Scientist: A site that combines exposed strand backbone, polar side chains and aromatic rings asks a binder to replace hydrogen bonds to water while also fitting nonpolar surface. Here that site is on an acyl-CoA thioesterase from Apibacter.

The target sequence is MLVKEPESIHKIRFMDCDPIGHLSNIRYFDYMLNAREDHCLENYQIDNYEQSKKTGCLWVVLQNQIAYIKEVKFNQQIKITSKIIKFSDKTNTVEILMYDKEKKMIHAVLWLTLIYFNLKTRKSEEQPHNIINLFEDLKVNIPEDSFENRVSAFHNKNKEIQTI

The starting 68-residue minibinder is GEQTHRYEWPDGSEVTVIIRDKGNDRFVVEEIVRYPRLDLSYYTLFYVNSEAFLQSFLAMLGLPPYRR

Colleague: Every structure and binding effect here is predicted, not measured. The binder's fourth strand pairs with the backbone of target L62, N64 and I66, while its helix lies against target N25, I26 and Y68. Each step modifies the parent sequence, meaning the best design so far.

Scientist: Is Y43R harmful or helpful to the complex?

Colleague: Very helpful, in the prediction, and it enters the parent sequence. This fourth-strand position keeps its backbone bonds to target L62 and N64, while arginine adds packing and a hydrogen bond with target Q63. Its long, flexible side chain probably reaches that amide more easily.

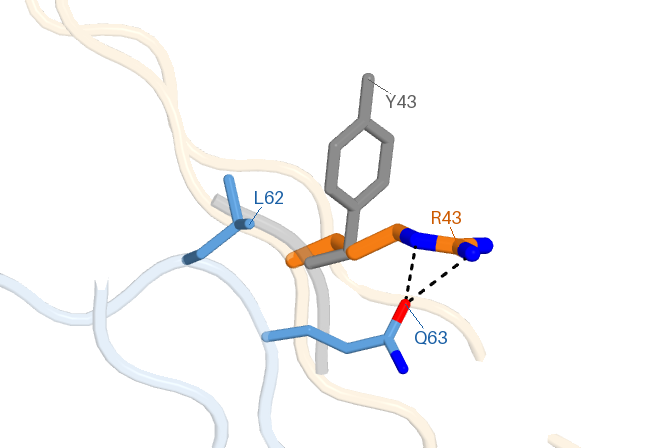
Y43R near target L62 and Q63, with the old side chain gray, the new one orange and target residues blue. Here and below, any dashes link polar atoms that lie close in one sampled model; the text counts only contacts that most of the models share.

Scientist: Does R37W make it bind better?

Colleague: No, predicted binding stays about the same, so R37 remains. Either loop residue bonds to target R122 through its backbone, which may explain the tolerance.

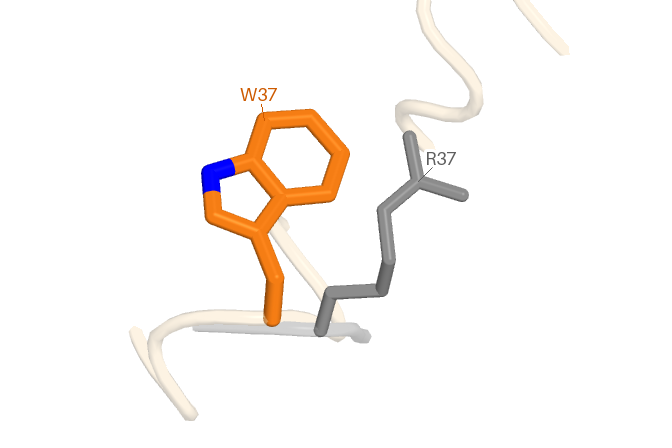
R37W, with no target residue close enough to draw.

Scientist: After Y42V, how well does it bind?

Colleague: Better than before, by prediction, and V42 is kept. On the fourth strand, valine still meets target V61 but gives up L62, and binder L40 leaves target F117. Those losses don't explain a gain, though valine's preference for strands might.

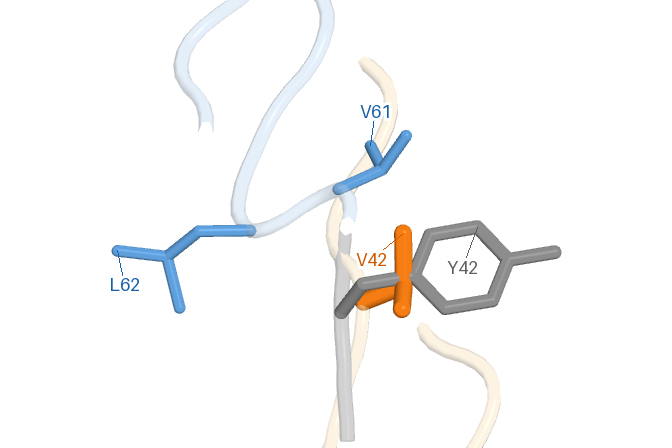
Y42V beside target V61 and L62.

Scientist: Does F53R reduce the hold on the target?

Colleague: No, the modelled hold is essentially unaffected, and the parent sequence stands. The helix phenylalanine rests on target N25 and Y68, whereas arginine only grazes those and E71. The ring's packing seems dispensable.

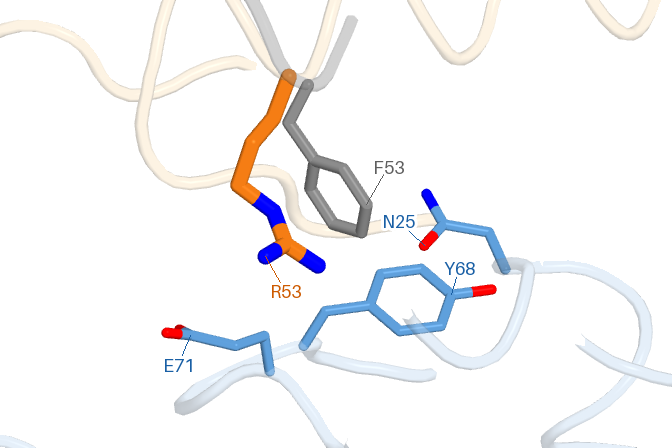
F53R near target N25, Y68 and E71.

Scientist: Will Y47Q let it engage more strongly?

Colleague: No, far less strongly in the prediction, so Y47 stays. This strand tyrosine packs against target I66, A67, F147 and E148. Glutamine keeps only the A67 packing and the I66 backbone bond, also losing hydrogen bonds to target Q65 and Y68. A broad ring seems necessary to span the target's strand and helix.

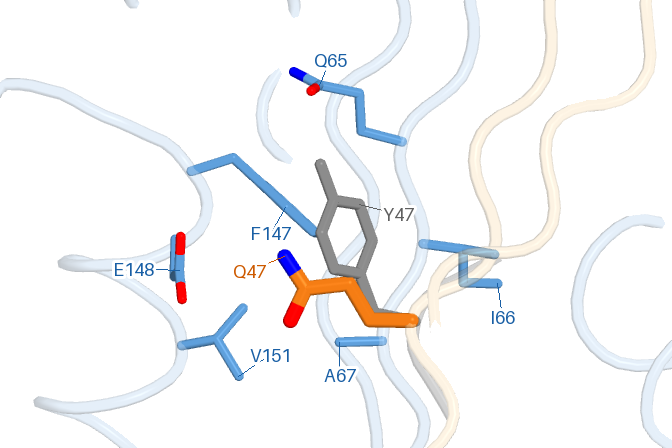
Y47Q among target Q65, I66, A67, F147 and E148.

Scientist: For L45P, which way does binding move?

Colleague: Sharply downward, as computed, and it is dropped. Leucine pairs with the backbone of target N64 and I66. The proline variant cannot be placed reliably, but proline lacks an amide hydrogen and restricts the backbone, so it probably disrupts strand pairing.

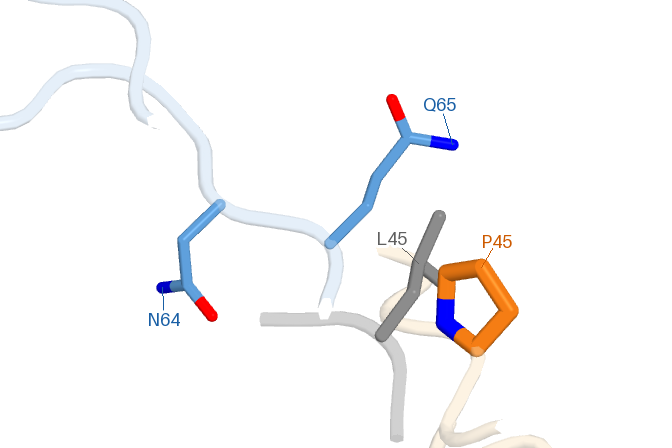
L45P beside target N64 and Q65.

Scientist: Does F57T help or harm the complex?

Colleague: Neither; it is predicted to be roughly neutral and is not kept. This helix position trades packing against target N25 for a hydrogen bond, and binder S56 also bonds to N25. Binder Y47 loses its bond to target Q65, so the changes may offset each other.

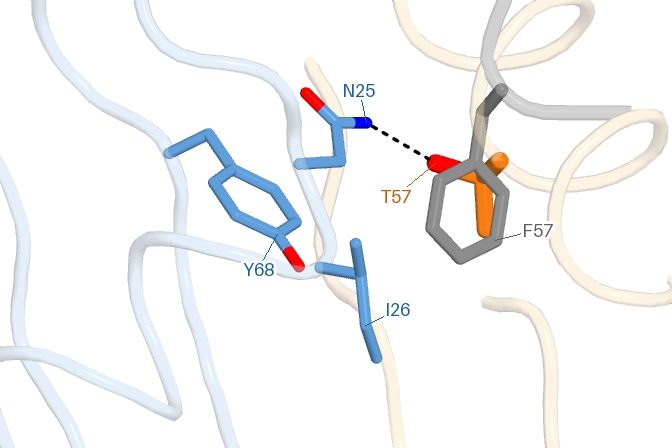
F57T near target N25, I26 and Y68.

Scientist: Does L45H+F53Q improve binding?

Colleague: No, computed binding is about level, and neither substitution is retained. Histidine preserves leucine's strand pairing and contact with target Q65, while glutamine only brushes target N25 and Y68. Position 45 appears to tolerate different chemistry if the pairing survives, though opposing effects could be hidden.

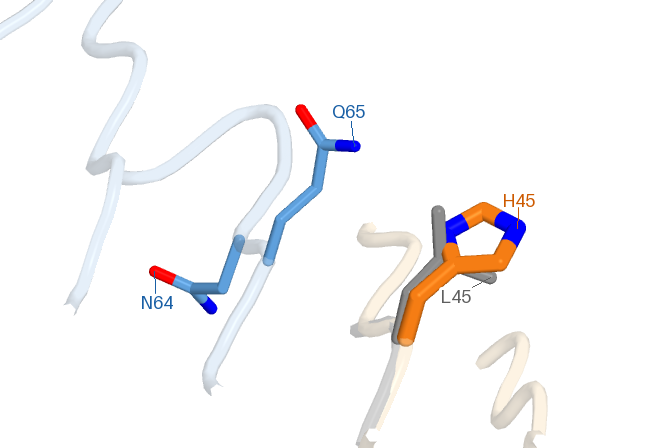
L45H beside target N64 and Q65.

Scientist: How well does it bind after F53G?

Colleague: About as well as before, the prediction says, so F53 stays. Removing the side chain loses the packing on target Y68 and leaves little contact with N25, again suggesting that this ring contributes little.

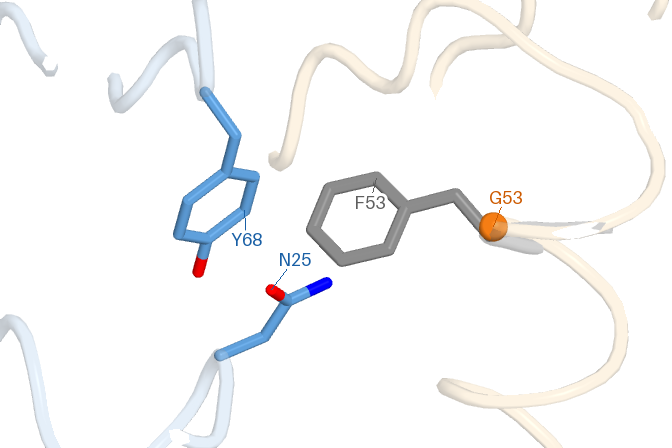
F53G near target N25 and Y68.

Scientist: Does L45F+M60E loosen the hold?

Colleague: No, the predicted hold becomes firmer, and both are carried forward. F45 keeps the strand pairing and covers target Q63 as well as Q65. In the helix, methionine hardly reaches target I26, whereas glutamate hydrogen-bonds to target S24 and the backbone of N25. A carboxylate suits exposed amides at the start of a helix, but this step cannot apportion the credit.

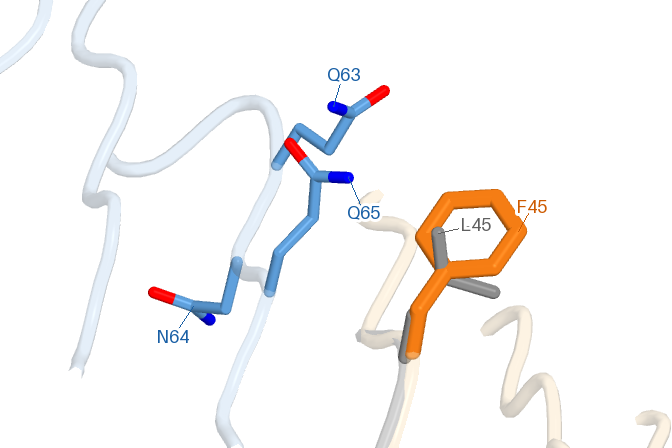
L45F beside target Q63, N64 and Q65.

Scientist: Will T44Y+E60M strengthen the engagement?

Colleague: No, it is predicted to be much weaker, and both are discarded. On the strand, T44 touches target F29 and hydrogen-bonds to N64; tyrosine retains only packing on N64. Methionine forfeits the bonds to target S24 and N25. Tyrosine may be too bulky here, but either substitution could contribute.

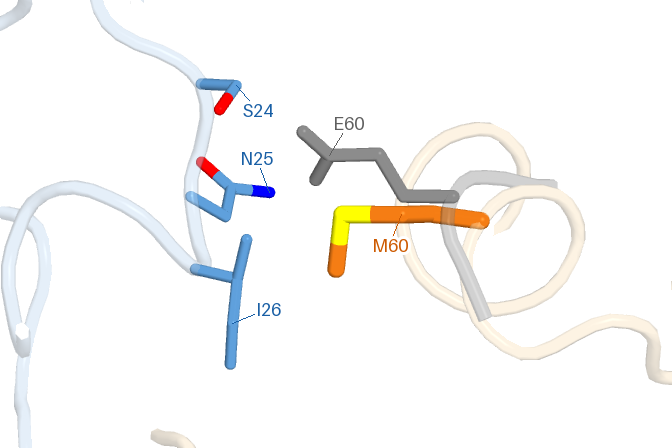
E60M near target S24, N25 and I26.

Scientist: In which direction does F46I take binding?

Colleague: Downward, as modelled, so F46 remains. This strand ring lies against target F29, I66 and Y68, while isoleucine misses F29. Being nonpolar is apparently insufficient without the reach to cover that patch.

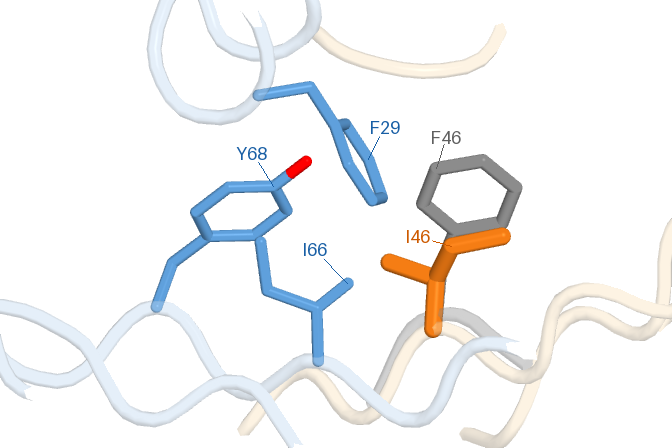
F46I among target F29, I66 and Y68.

Scientist: Is L38M harmful or helpful?

Colleague: Roughly neutral in the prediction, and L38 stays. Both loop residues merely skim target F117, L119 and R122, so methionine's flexibility seems to add nothing.

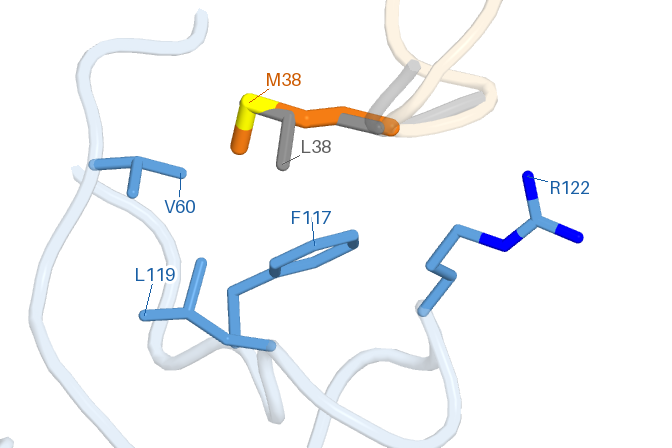
L38M near target V60, F117, L119 and R122.

Scientist: Does Y7F make it bind better?

Colleague: No, expected binding is about the same, and the parent sequence is unchanged. This first-strand position makes no lasting target contact with or without the hydroxyl.

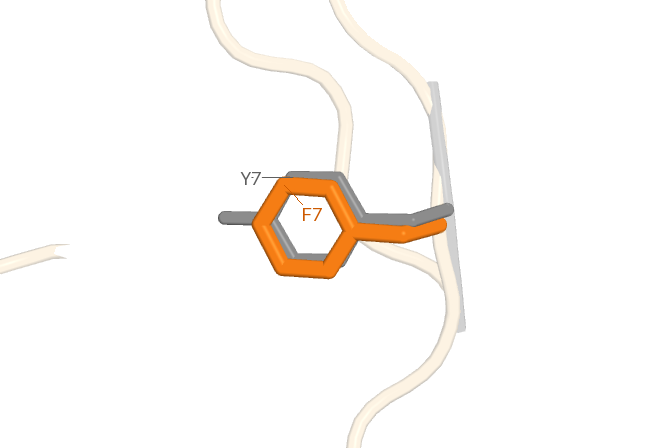
Y7F, with no target residue near enough to show.

Scientist: After F57L, how well does it bind?

Colleague: Better, by prediction, and L57 is adopted. Phenylalanine rests on target N25, while leucine only lightly touches N25 and I26. However, binder F46 and E60 both gain packing against target I26, so the smaller residue may let its neighbours settle closer.

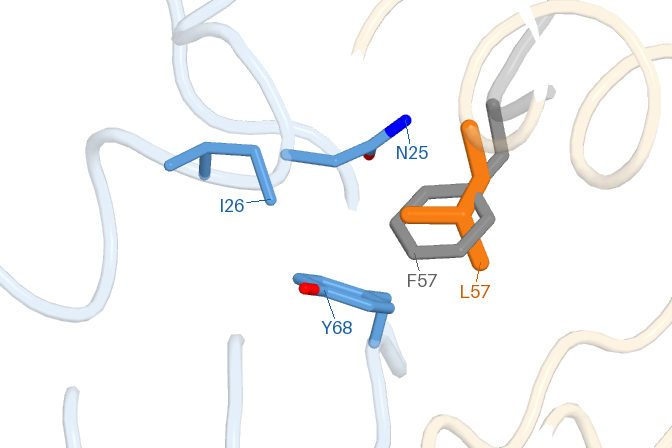
F57L near target N25, I26 and Y68.

Scientist: Does Y47F reduce the hold?

Colleague: No, the computed hold hardly changes, and Y47 is retained. Phenylalanine loses a hydrogen bond to target E148 but preserves packing with I66, A67, F147 and E148. Taken with Y47Q, this suggests that the ring matters more than the hydroxyl.

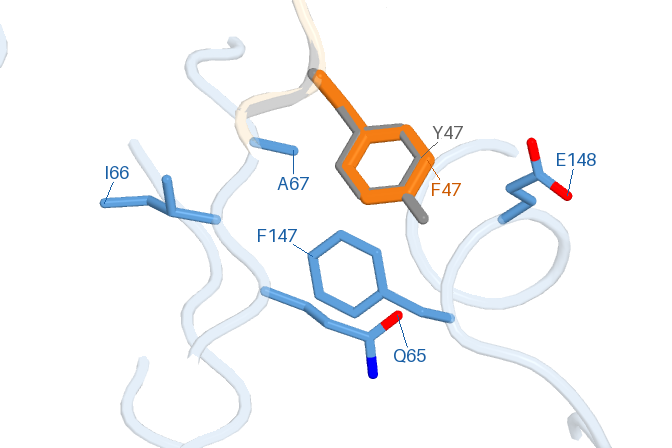
Y47F among target Q65, I66, A67, F147 and E148.

Scientist: Will F53R let the present parent sequence engage more strongly?

Colleague: Yes, more strongly in the prediction, and R53 is kept. Arginine now maintains packing on target Y68 and hydrogen-bonds to N25, against which binder L57 also settles. The same substitution is neutral without L45F, M60E and F57L, so its benefit probably depends on those altered surroundings.

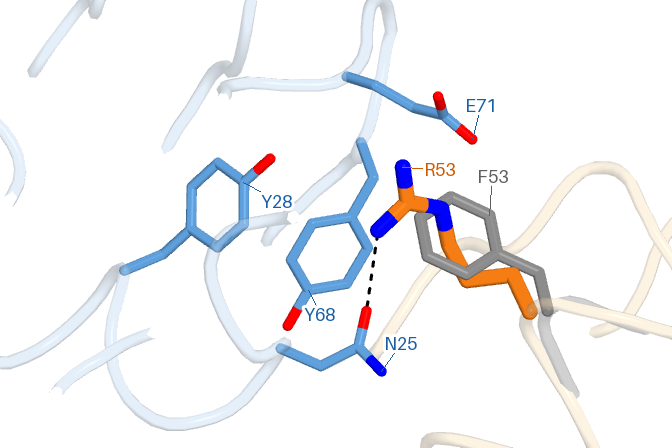
F53R near target N25, Y28, Y68 and E71.

Scientist: For E31R+F45L, which way does binding go?

Colleague: Neither way, as computed, so neither is adopted. Position 31, on the third strand, has no stable target contact with either charge. Leucine keeps the strand pairing but leaves target Q63, which binder R43 takes up, perhaps in compensation. Binder T44 loses its hydrogen bond to target N64.

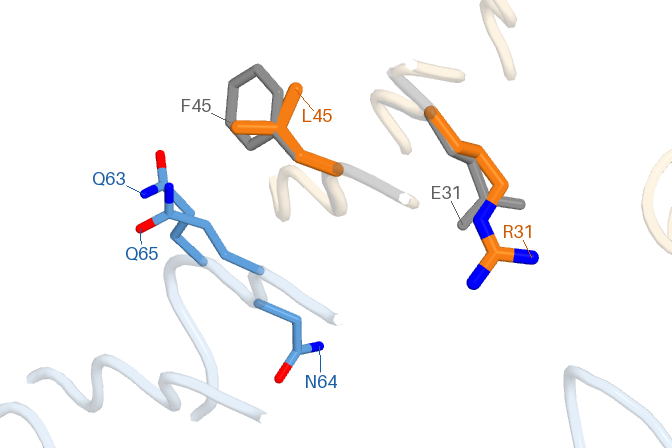
E31R+F45L, with target Q63, N64 and Q65.

Scientist: Is F45L alone helpful or harmful?

Colleague: Neither, in the prediction, and F45 stays. Again leucine gives up target Q63 and binder R43 bonds to it. That points to M60E as the likelier source of the gain from L45F+M60E, although the surrounding sequence differs.

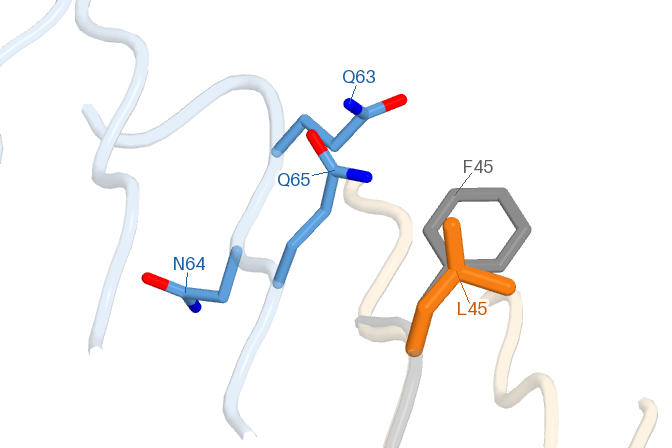
F45L beside target Q63, N64 and Q65.

Scientist: Which design ranks best overall?

Colleague: The one carrying Y42V+Y43R+L45F+F53R+F57L+M60E. It is predicted to bind far better than the start, with a confidently modelled interface.

Its sequence is GEQTHRYEWPDGSEVTVIIRDKGNDRFVVEEIVRYPRLDLSVRTFFYVNSEARLQSLLAELGLPPYRR

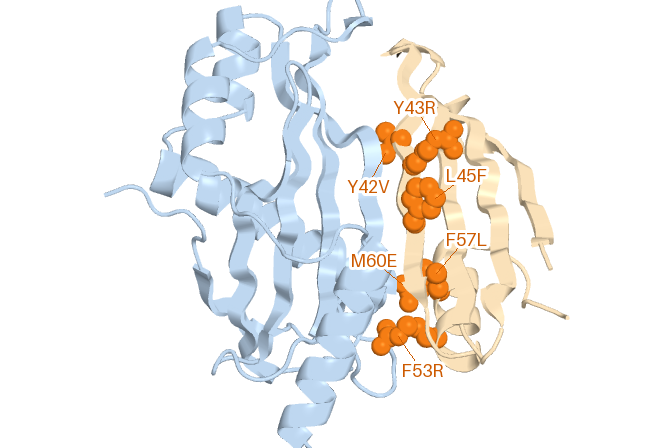
The final complex, with the target pale blue, the binder pale orange and side chains that differ from the start as orange spheres.

Scientist: What does this target want from a binder?

Colleague: The predictions favor a strand paired with target L62, N64 and I66. Along that binder strand, they prefer valine at 42 against target V61, arginine at 43 near target Q63, and probably a small residue such as threonine at 44. Position 45 accepts leucine or phenylalanine. Aromatic rings suit 46, against target F29, I66 and Y68, and 47, reaching target A67 and F147.

On the binder helix, they favor glutamate at 60 for the backbone of target N25 and I26, leucine at 57 and, in that setting, arginine at 53 for target N25 and Y68. They argue against proline in the paired strand, giving up the rings at 46 or 47, and combining a bulky residue at 44 with loss of the carboxylate at 60.